Designing a minibinder against a CO dehydrogenase flavoprotein domain

This site poses a problem of mixed chemistry: its strands expose nonpolar side chains, with lysines and an arginine close by. A binder has to cover a greasy surface while accommodating charges that are costly to take out of water. The target is a CO dehydrogenase flavoprotein C-terminal domain-containing protein from a Desulfobacteraceae bacterium, and the design is an 85-residue minibinder.

Target sequence: MQQTEVLTQIKIPKMVPHTGMAFQKIGRVAQDIAVANAAALLVMDKKVCRKCVLAVGAVAPVPLRLKNIEKFIEGEEISPGLLDKVGNMVQEEVSPITDVRSTKEYRRMVIGVLVKRAIKQALSSLD

Starting binder: MSLDEIVEDVEKLLKEHGFKIVSEKIDEDDDYFVANVEDEDDPDDDFMIMILPDLGIRIFDPPSSGYTFKVNQDDDGVSLEVKNN

The two are predicted to dock like this:
């Protein structure tokens, strides 16, 4: 049998300068399974956000890309006021459940905080 | 390569190294993949992995102990390599 090589490929563009990434999560106790989590990737052109990727976990049936919020942020300077609006928008877009780890009300509130933290941390870690 | 083919390879690699995909989304219309991943031996050491059309494979907060995640890029593209330390 001849083995056909299958190369798994996506062409990745060269990294655009000023890219930052962050992941935020919260559990009931340290080293516990996360109650909620959030990831942010930002590509910045000076103070203006050129590209925003936001995703959240444990607050919907599947991991959720926050595409409407990404569009709201892109083209803007990321100010404390914008982040407050983003936190509220996140809470409106998620569909958390109550289980043994936490309530849906707590998850909805905390995911807004986690997304804001992820964005701030991504800004502080720009390449 | 299609998104489905890349996801299949990534999922196989993760499973072979003791990682469990807890939840996932494949969006064929917008051509992206997002997954929450846990270490089966230490579920608190969880992370998020994405496959994005313009940004490739991105790993958010990969496991800090016992594993090395390496994204390889060559003239033919990008691959993900997972090694036990």
């Amino acid at each position: 049998m001849q083995q056909t090589e299958v190369l798994t490929q996506i062409k990745i563009p060269k990294m655009v300068p000023h890219t930052g990434m962050a992941f935020q999560k919260i559990g009931r106790v340290a080293q516990d399974i996360a109650v909620a989590n959030a990831a942010a990737l930002l590509v910045m052109d000076k103070k203006v956000c050129r590209k925003c990727v936001l995703a959240v976990g444990a607050v919907a049936p599947v991991p959720l890309r926050l595409k409407n919020i990404e569009k709201f942020i892109e083209g803007e300077e990321i100010s404390p006021g914008l982040l407050d609006k983003v936190g509220n928008m996140v809470q409106e877009e998620v569909s958390p459940i109550t289980d043994v780890r936490s309530t849906k009300e707590y998850r909805r509130m905390v995911i807004g905080v986690l997304v804001k933290r992820a964005i701030k941390q991504a800004l502080s870690s720009l390449d | 390569m299609s998104l489905d083919e890349i996801v299949e390879d990534v999922e196989k690699l993760l499973k072979e190294h003791g990682f469990k995909i807890v939840s996932e989304k494949i969006d064929e219309d917008d051509d992206y993949f997002v997954a929450n991943v846990e270490d089966e031996d230490d579920p608190d050491d969880d992370f998020m992995i994405m496959i994005l059309p313009d940004l490739g494979i991105r790993i958010f907060d990969p496991p800090s102990s016992g594993y090395t995640f390496k994204v390889n890029q060559d003239d033919d593209g990008v691959s993900l390599e997972v090694k036990n330390n």

All structures and binding changes here are computed, not measured, and reflect how a predictive model judges each mutant's interface. Each mutant is made from and compared with the template, the best design so far. Edits always refer to the binder, and target residues are labelled as such.

1. Q: What does E24M+Y32R+L52M do to the starting design? A: Predicted affinity decreases sharply. Binder Y32, on strand 2, lies against target R65, and arginine puts a like charge there instead. Repulsion is a plausible cause, since position 52 keeps its contact with target V53 and position 24 stays peripheral. The starting design remains the template.

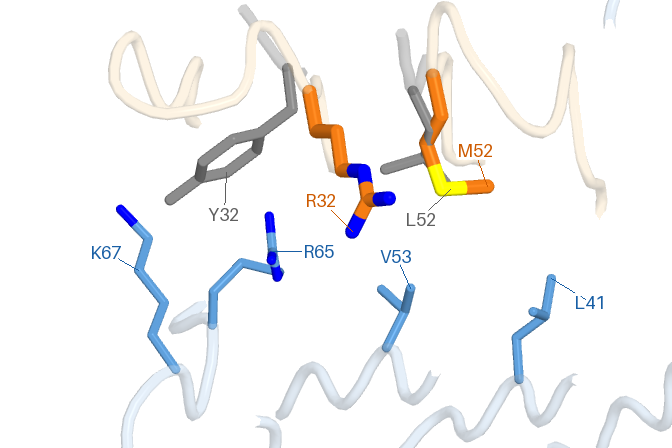
L52M and Y32R near target V53, R65 and K67, with old side chains gray, new ones orange and target residues blue. In every panel, a dashed line is a polar contact in that particular model; the discussion ignores those that don't recur across predictions.

2. Q: How does K25V+D54E+P62S fare? A: It is predicted to improve binding and becomes the template. On binder strand 1, K25 meets target V62, whereas valine meets both V62 and P63 in a shifted pose. A compact nonpolar side chain probably suits this nonpolar loop. In the binder's loops, E54 has no stable partner and S62 grazes target F23 and K25. No edit can be credited alone.

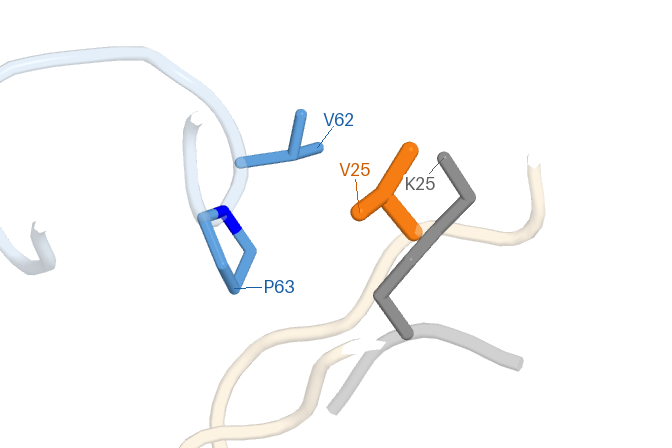
Binder K25V beside target V62 and P63.

3. Q: What follows from D30E+R58K+D61P? A: Predicted affinity increases, and these edits join the template. Binder E30 keeps the loop's salt bridge to target K67 and also rests against it, perhaps thanks to its extra length. On strand 4, K58 preserves contact with target M21 and L41, while position 61 still only brushes target F23. Binder M48 and S62 gain contact with target A39 and F23, respectively, so the benefit may be distributed.

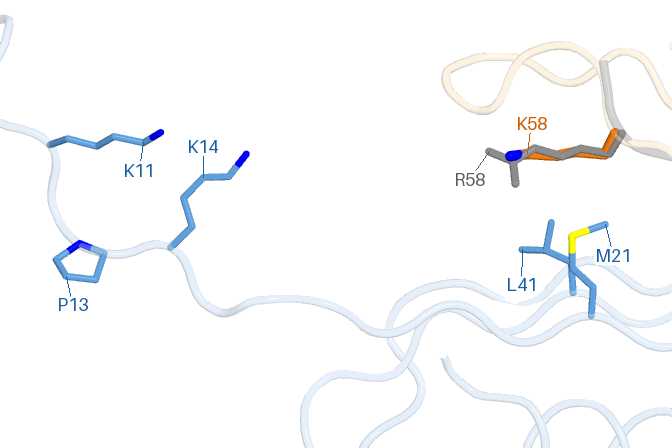
R58K with target P13, M21 and L41.

4. Q: How does V25Y+N36M+K58F compare with the template? A: It is predicted to impair binding greatly. Binder Y25 loses valine's contact with target P63, and M36, on strand 2, replaces a hydrogen bond to target N37 with simple packing. F58 still meets target M21 and L41. The pose moves, and either the lost polar pairing or the added bulk could be responsible.

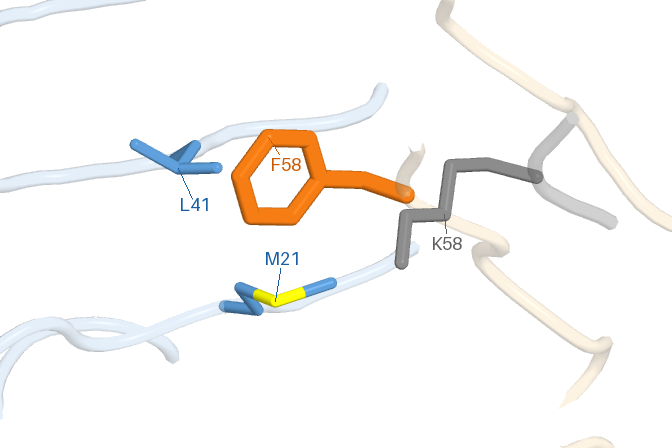
K58F beside target M21 and L41.

5. Q: What is the effect of Y32E+M48D+P61I? A: Predicted affinity decreases steeply. Binder M48, on strand 3, spans target F23, A39, A55 and V56, but aspartate retains only F23. A charge in this nonpolar patch is probably costly. E32 gains salt bridges to target R65 and K67, yet the shifted binder loses its E30 salt bridge and N36 hydrogen bond. Position 61 stays marginal.

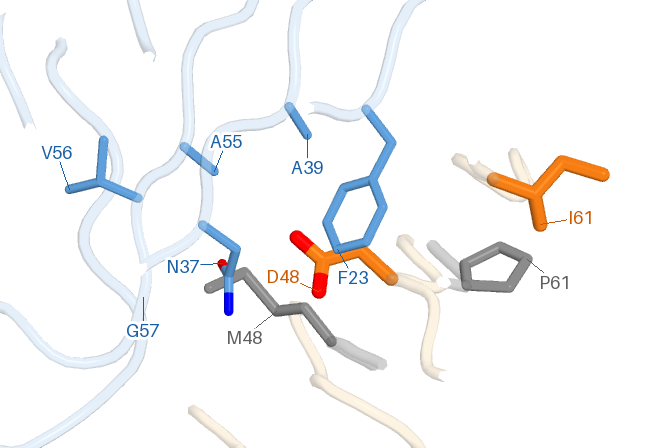
M48D and P61I with target F23, A39, A55 and V56.

6. Q: What happens with H17N+E30D+L55I? A: The mutant is predicted to impair binding severely. Position 17, in the binder's helix, has no lasting target contact, D30 still pairs with target K67, and I55 keeps leucine's partners, target L41 and K51. The binder moves and its V34 leaves target R65, but the contacts do not explain so large a loss.

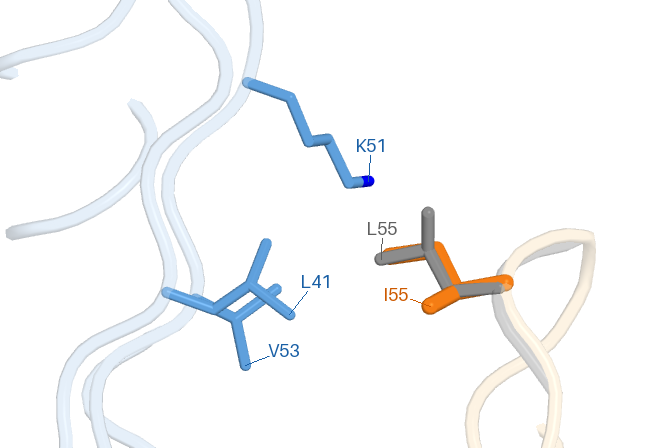
L55I near target L41, K51 and V53, with the old binder laid onto the new pose.

7. Q: Where does N36W+P43I+D44M lead? A: To a large decrease in predicted affinity. Tryptophan gives up the hydrogen bond to target N37 and lies against target A58. In the binder loop, I43 gains packing with target I33, while M44 keeps a backbone hydrogen bond to target K25 but loses the salt bridge. The added nonpolar contact apparently cannot offset these losses in the altered pose.

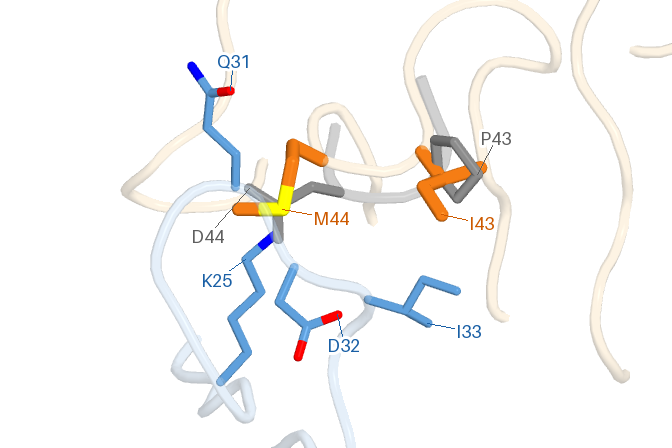
D44M and P43I near target K25, Q31, D32 and I33, with the old binder laid onto the new pose.

8. Q: How does the design respond to E24H+E38G+F60L? A: Predicted affinity decreases greatly. Binder F60, on strand 4, covers target M21, F23, A39 and L41, whereas leucine reaches only M21. Positions 24 and 38 have little contact to lose. The missing aromatic ring is the likeliest cause, although glycine could also loosen strand 2.

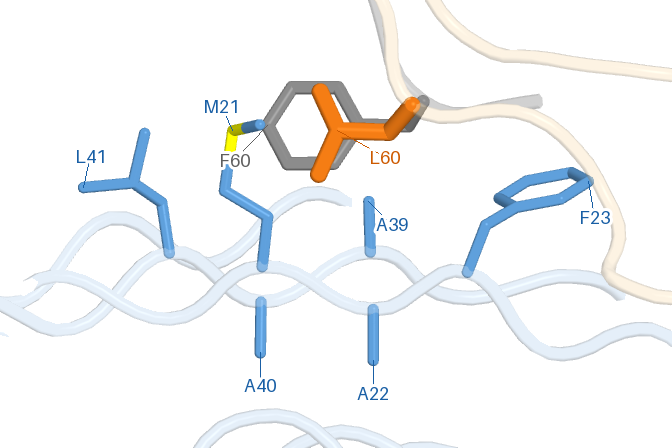
F60L with target M21, F23, A39 and L41.

9. Q: What does M50Q+K58E+S62D do? A: It is predicted to impair binding heavily, and the mutant cannot be placed reliably. In the template, M50 meets target V53, K58 meets target M21 and L41, and S62 touches target F23 while hydrogen bonding to target K25. More polar groups beside those nonpolar residues may be unfavorable, but the new contacts are unknown.

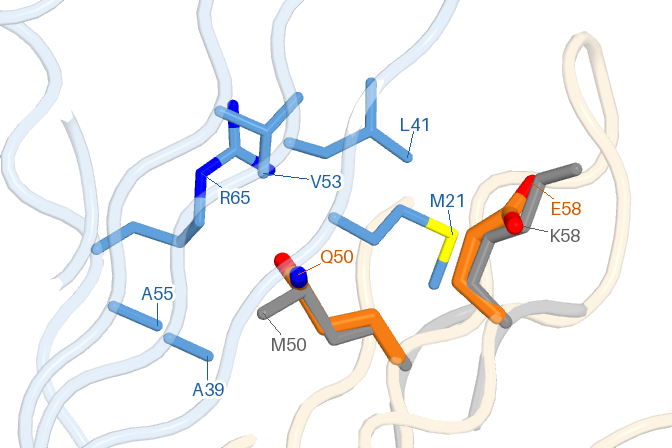
K58E and M50Q near target M21, L41 and V53, with the mutant laid onto the template's pose.

10. Q: What comes of Y32E+L52V+F60I? A: Predicted affinity decreases markedly. I60 loses the ring's reach to target A39 and L41, and the shorter V52 only skims target V53. E32 forms salt bridges with target K51 and R65, but binder strand 1 slips off target V62 and P63. New charge pairs seem a poor exchange for this nonpolar fit.

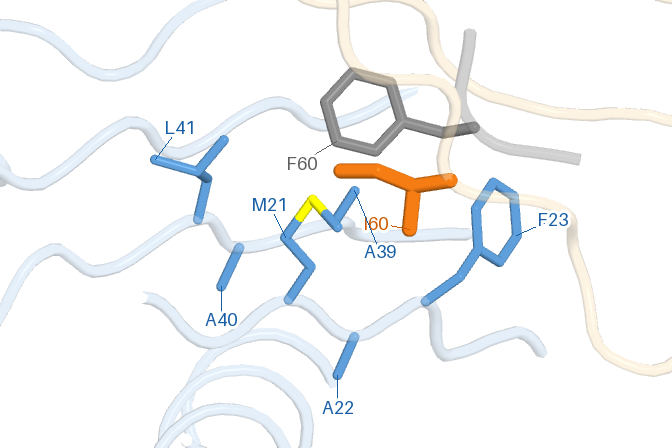
F60I with target M21, A22, F23, A39 and L41.

11. Q: How does S23K+V34M+D46W turn out? A: It is predicted to impair binding strongly. Binder K23 still meets target P63, and M34 extends to target A55 and L64. W46 spreads over target F23, K25, A34 and N37 but forfeits the salt bridge to K25. Binder M48 and M50 lose contacts as the pose changes, suggesting that larger side chains displace existing packing.

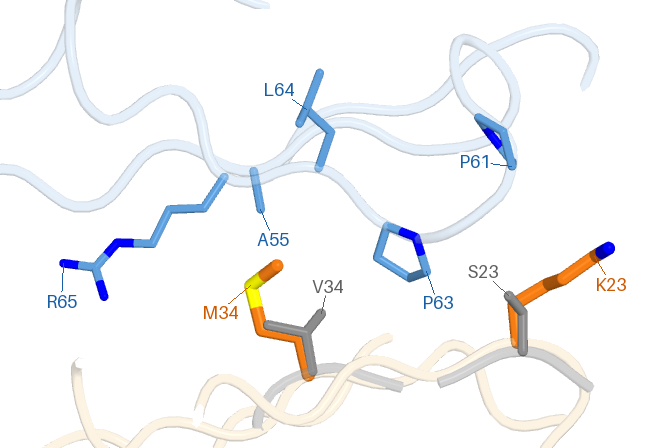
V34M and S23K near target A55, P63, L64 and R65, with the old binder laid onto the new pose.

12. Q: What is expected for E24N+I59L+F60Q? A: Predicted affinity decreases drastically, with no trustworthy binding arrangement. Binder positions 24 and 59 hardly engage the target in the template. Glutamine at 60 substitutes a polar amide for the ring covering target M21, F23, A39 and L41. Together with the leucine and isoleucine mutants, this suggests a need for phenylalanine, though none isolates it.

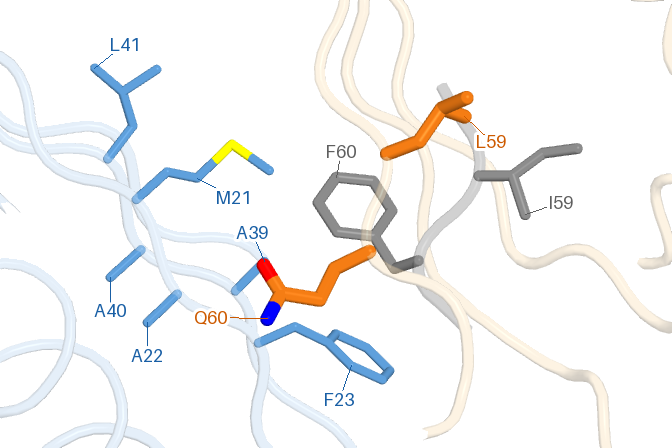
F60Q and I59L with target M21, F23, A39 and L41.

13. Q: What changes with E24M+V25W+S62F? A: A large decrease in affinity is predicted. Like tyrosine, tryptophan at 25 contacts target V62 but not P63. Binder F62 leans on target K25 without serine's hydrogen bond and loses target F23. Position 24 remains peripheral, so the other edits are the likelier causes.

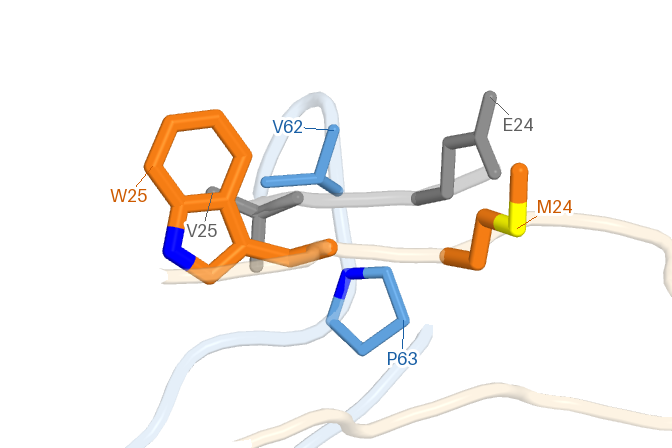
V25W and E24M beside target V62 and P63.

14. Q: How does E30D+N36L+M48F perform? A: It is predicted to impair binding. Binder D30 keeps only the salt bridge to target K67, and L36 trades its predecessor's hydrogen bond for packing against target F23 and N37. F48 holds much of methionine's patch but loses target A55. Retaining nonpolar coverage may explain why the loss is milder than in the mutant carrying D48.

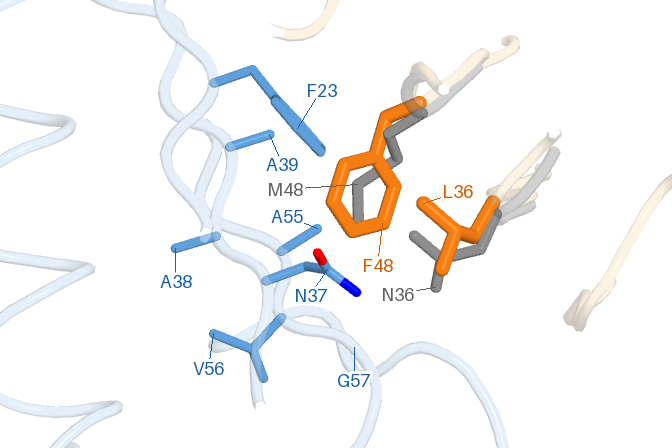
M48F and N36L with target F23, N37, A39 and V56.

15. Q: What results from E30D+A35G+K58N? A: Predicted affinity decreases. Binder N58 touches target M21 but no longer L41, suggesting that lysine's long hydrocarbon stem is useful here. D30 retains its salt bridge to target K67 without the packing, and G35 loses a faint contact with target P63. Their separate effects are unresolved.

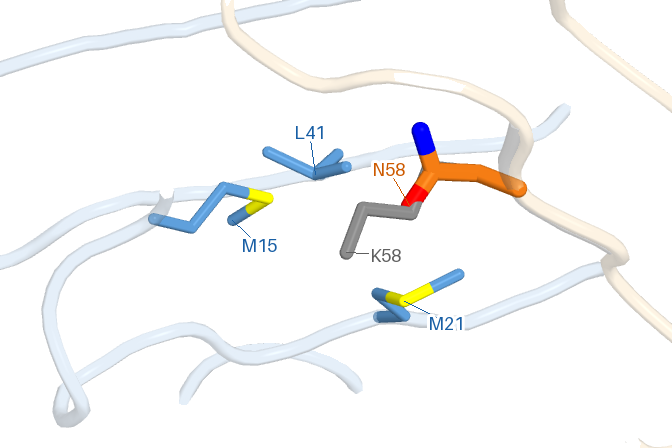
K58N near target M15, M21 and L41, with the old binder laid onto the new pose.

16. Q: What is the outcome of V25F+D46S+M48V? A: The edits are predicted to impair binding greatly. Binder V48 keeps target F23 and A39 but falls short of A55 and V56. S46 offers target K25 a hydrogen bond in place of a salt bridge, and binder F25 misses target P63. The pose shifts, and each loss could contribute.

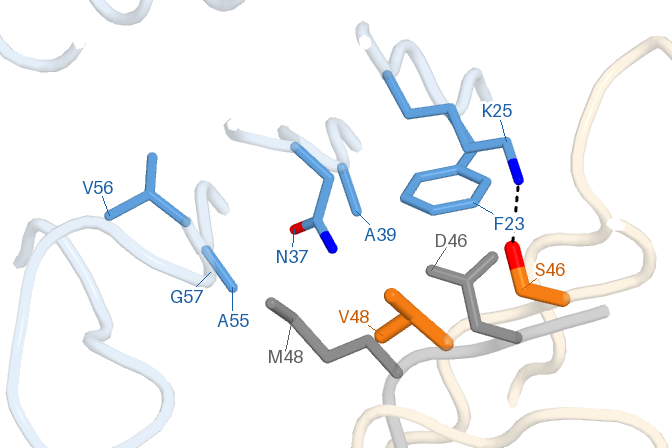
M48V and D46S with target F23, K25, A39, A55 and V56.

17. Q: How does D46P+M50I+L52M affect the design? A: Predicted affinity decreases sharply. All these edits lie on binder strand 3, where I50 and M52 maintain contact with target V53. Proline removes position 46's salt bridge to target K25 and may distort the strand. New salt bridges from binder D45 and E54 to target K25 and K51, respectively, do not rescue the mutant.

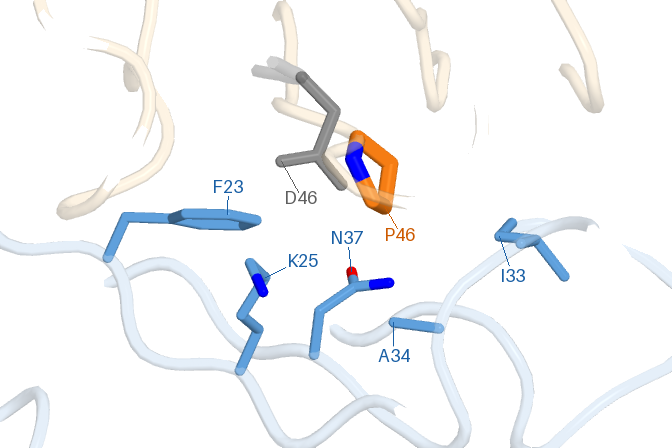
D46P near target F23, K25, A34 and N37.

18. Q: What does V25F+E30D+V34Y bring? A: It is predicted to impair binding severely, and no dependable pose emerges. In the template, binder V25 and V34 both touch target P63, so aromatic rings at both positions might crowd that loop. E30D also shortens the partner of target K67. Without a reliable structure, these explanations are tentative.

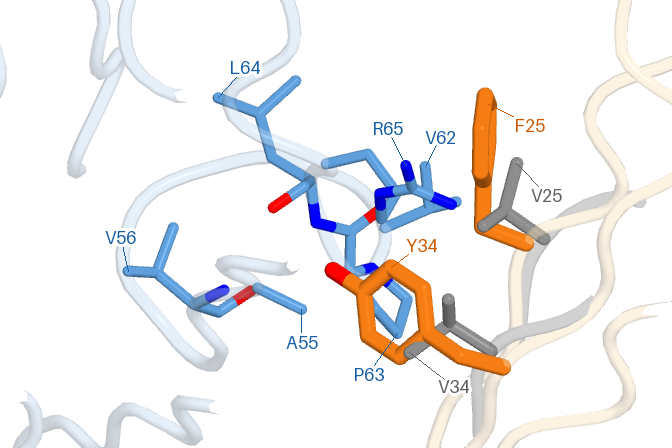
V34Y and V25F near target V62, P63 and R65, with the mutant laid onto the template's pose.

The best design is mutant 3, which carries K25V+D54E+P62S and D30E+R58K+D61P. Its predicted affinity is far higher than that of the starting binder, and its interface is modelled with confidence.

Final binder: MSLDEIVEDVEKLLKEHGFKIVSEVIDEDEDYFVANVEDEDDPDDDFMIMILPELGIKIFPSPSSGYTFKVNQDDDGVSLEVKNN

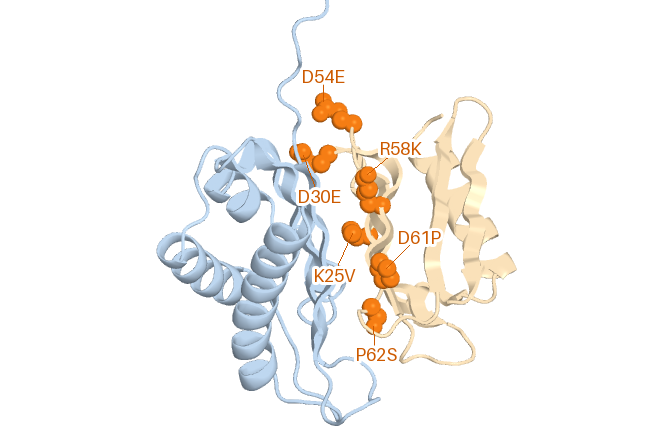
The final complex, with the target pale blue, the binder pale orange and side chains that differ from the start as orange spheres.

The predictions favor a nonpolar center built from binder strands 3 and 4. F60 supplies a broad ring over target M21, F23, A39 and L41, and M48 supplies a long, flexible chain reaching from target F23 to A55 and V56. Binder M50 and L52 cover target V53, while L55 and the long K58 side chain meet target L41. At the target's V62 and P63 loop, the favored design uses compact valines at binder positions 25 and 34.

Around that center, the predictions favor matched polar partners: binder D44, D46 and S62 for target K25, binder N36 for target N37, and binder E30 for target K67, with binder Y32 lying against target R65. They argue against aromatic bulk at binder position 25, positive charge at 32, a short or charged side chain at 48, removing the ring at 60, and trading hydrogen bonds or salt bridges for larger greasy groups. Because every mutant combines edits, these preferences for single positions remain inferences.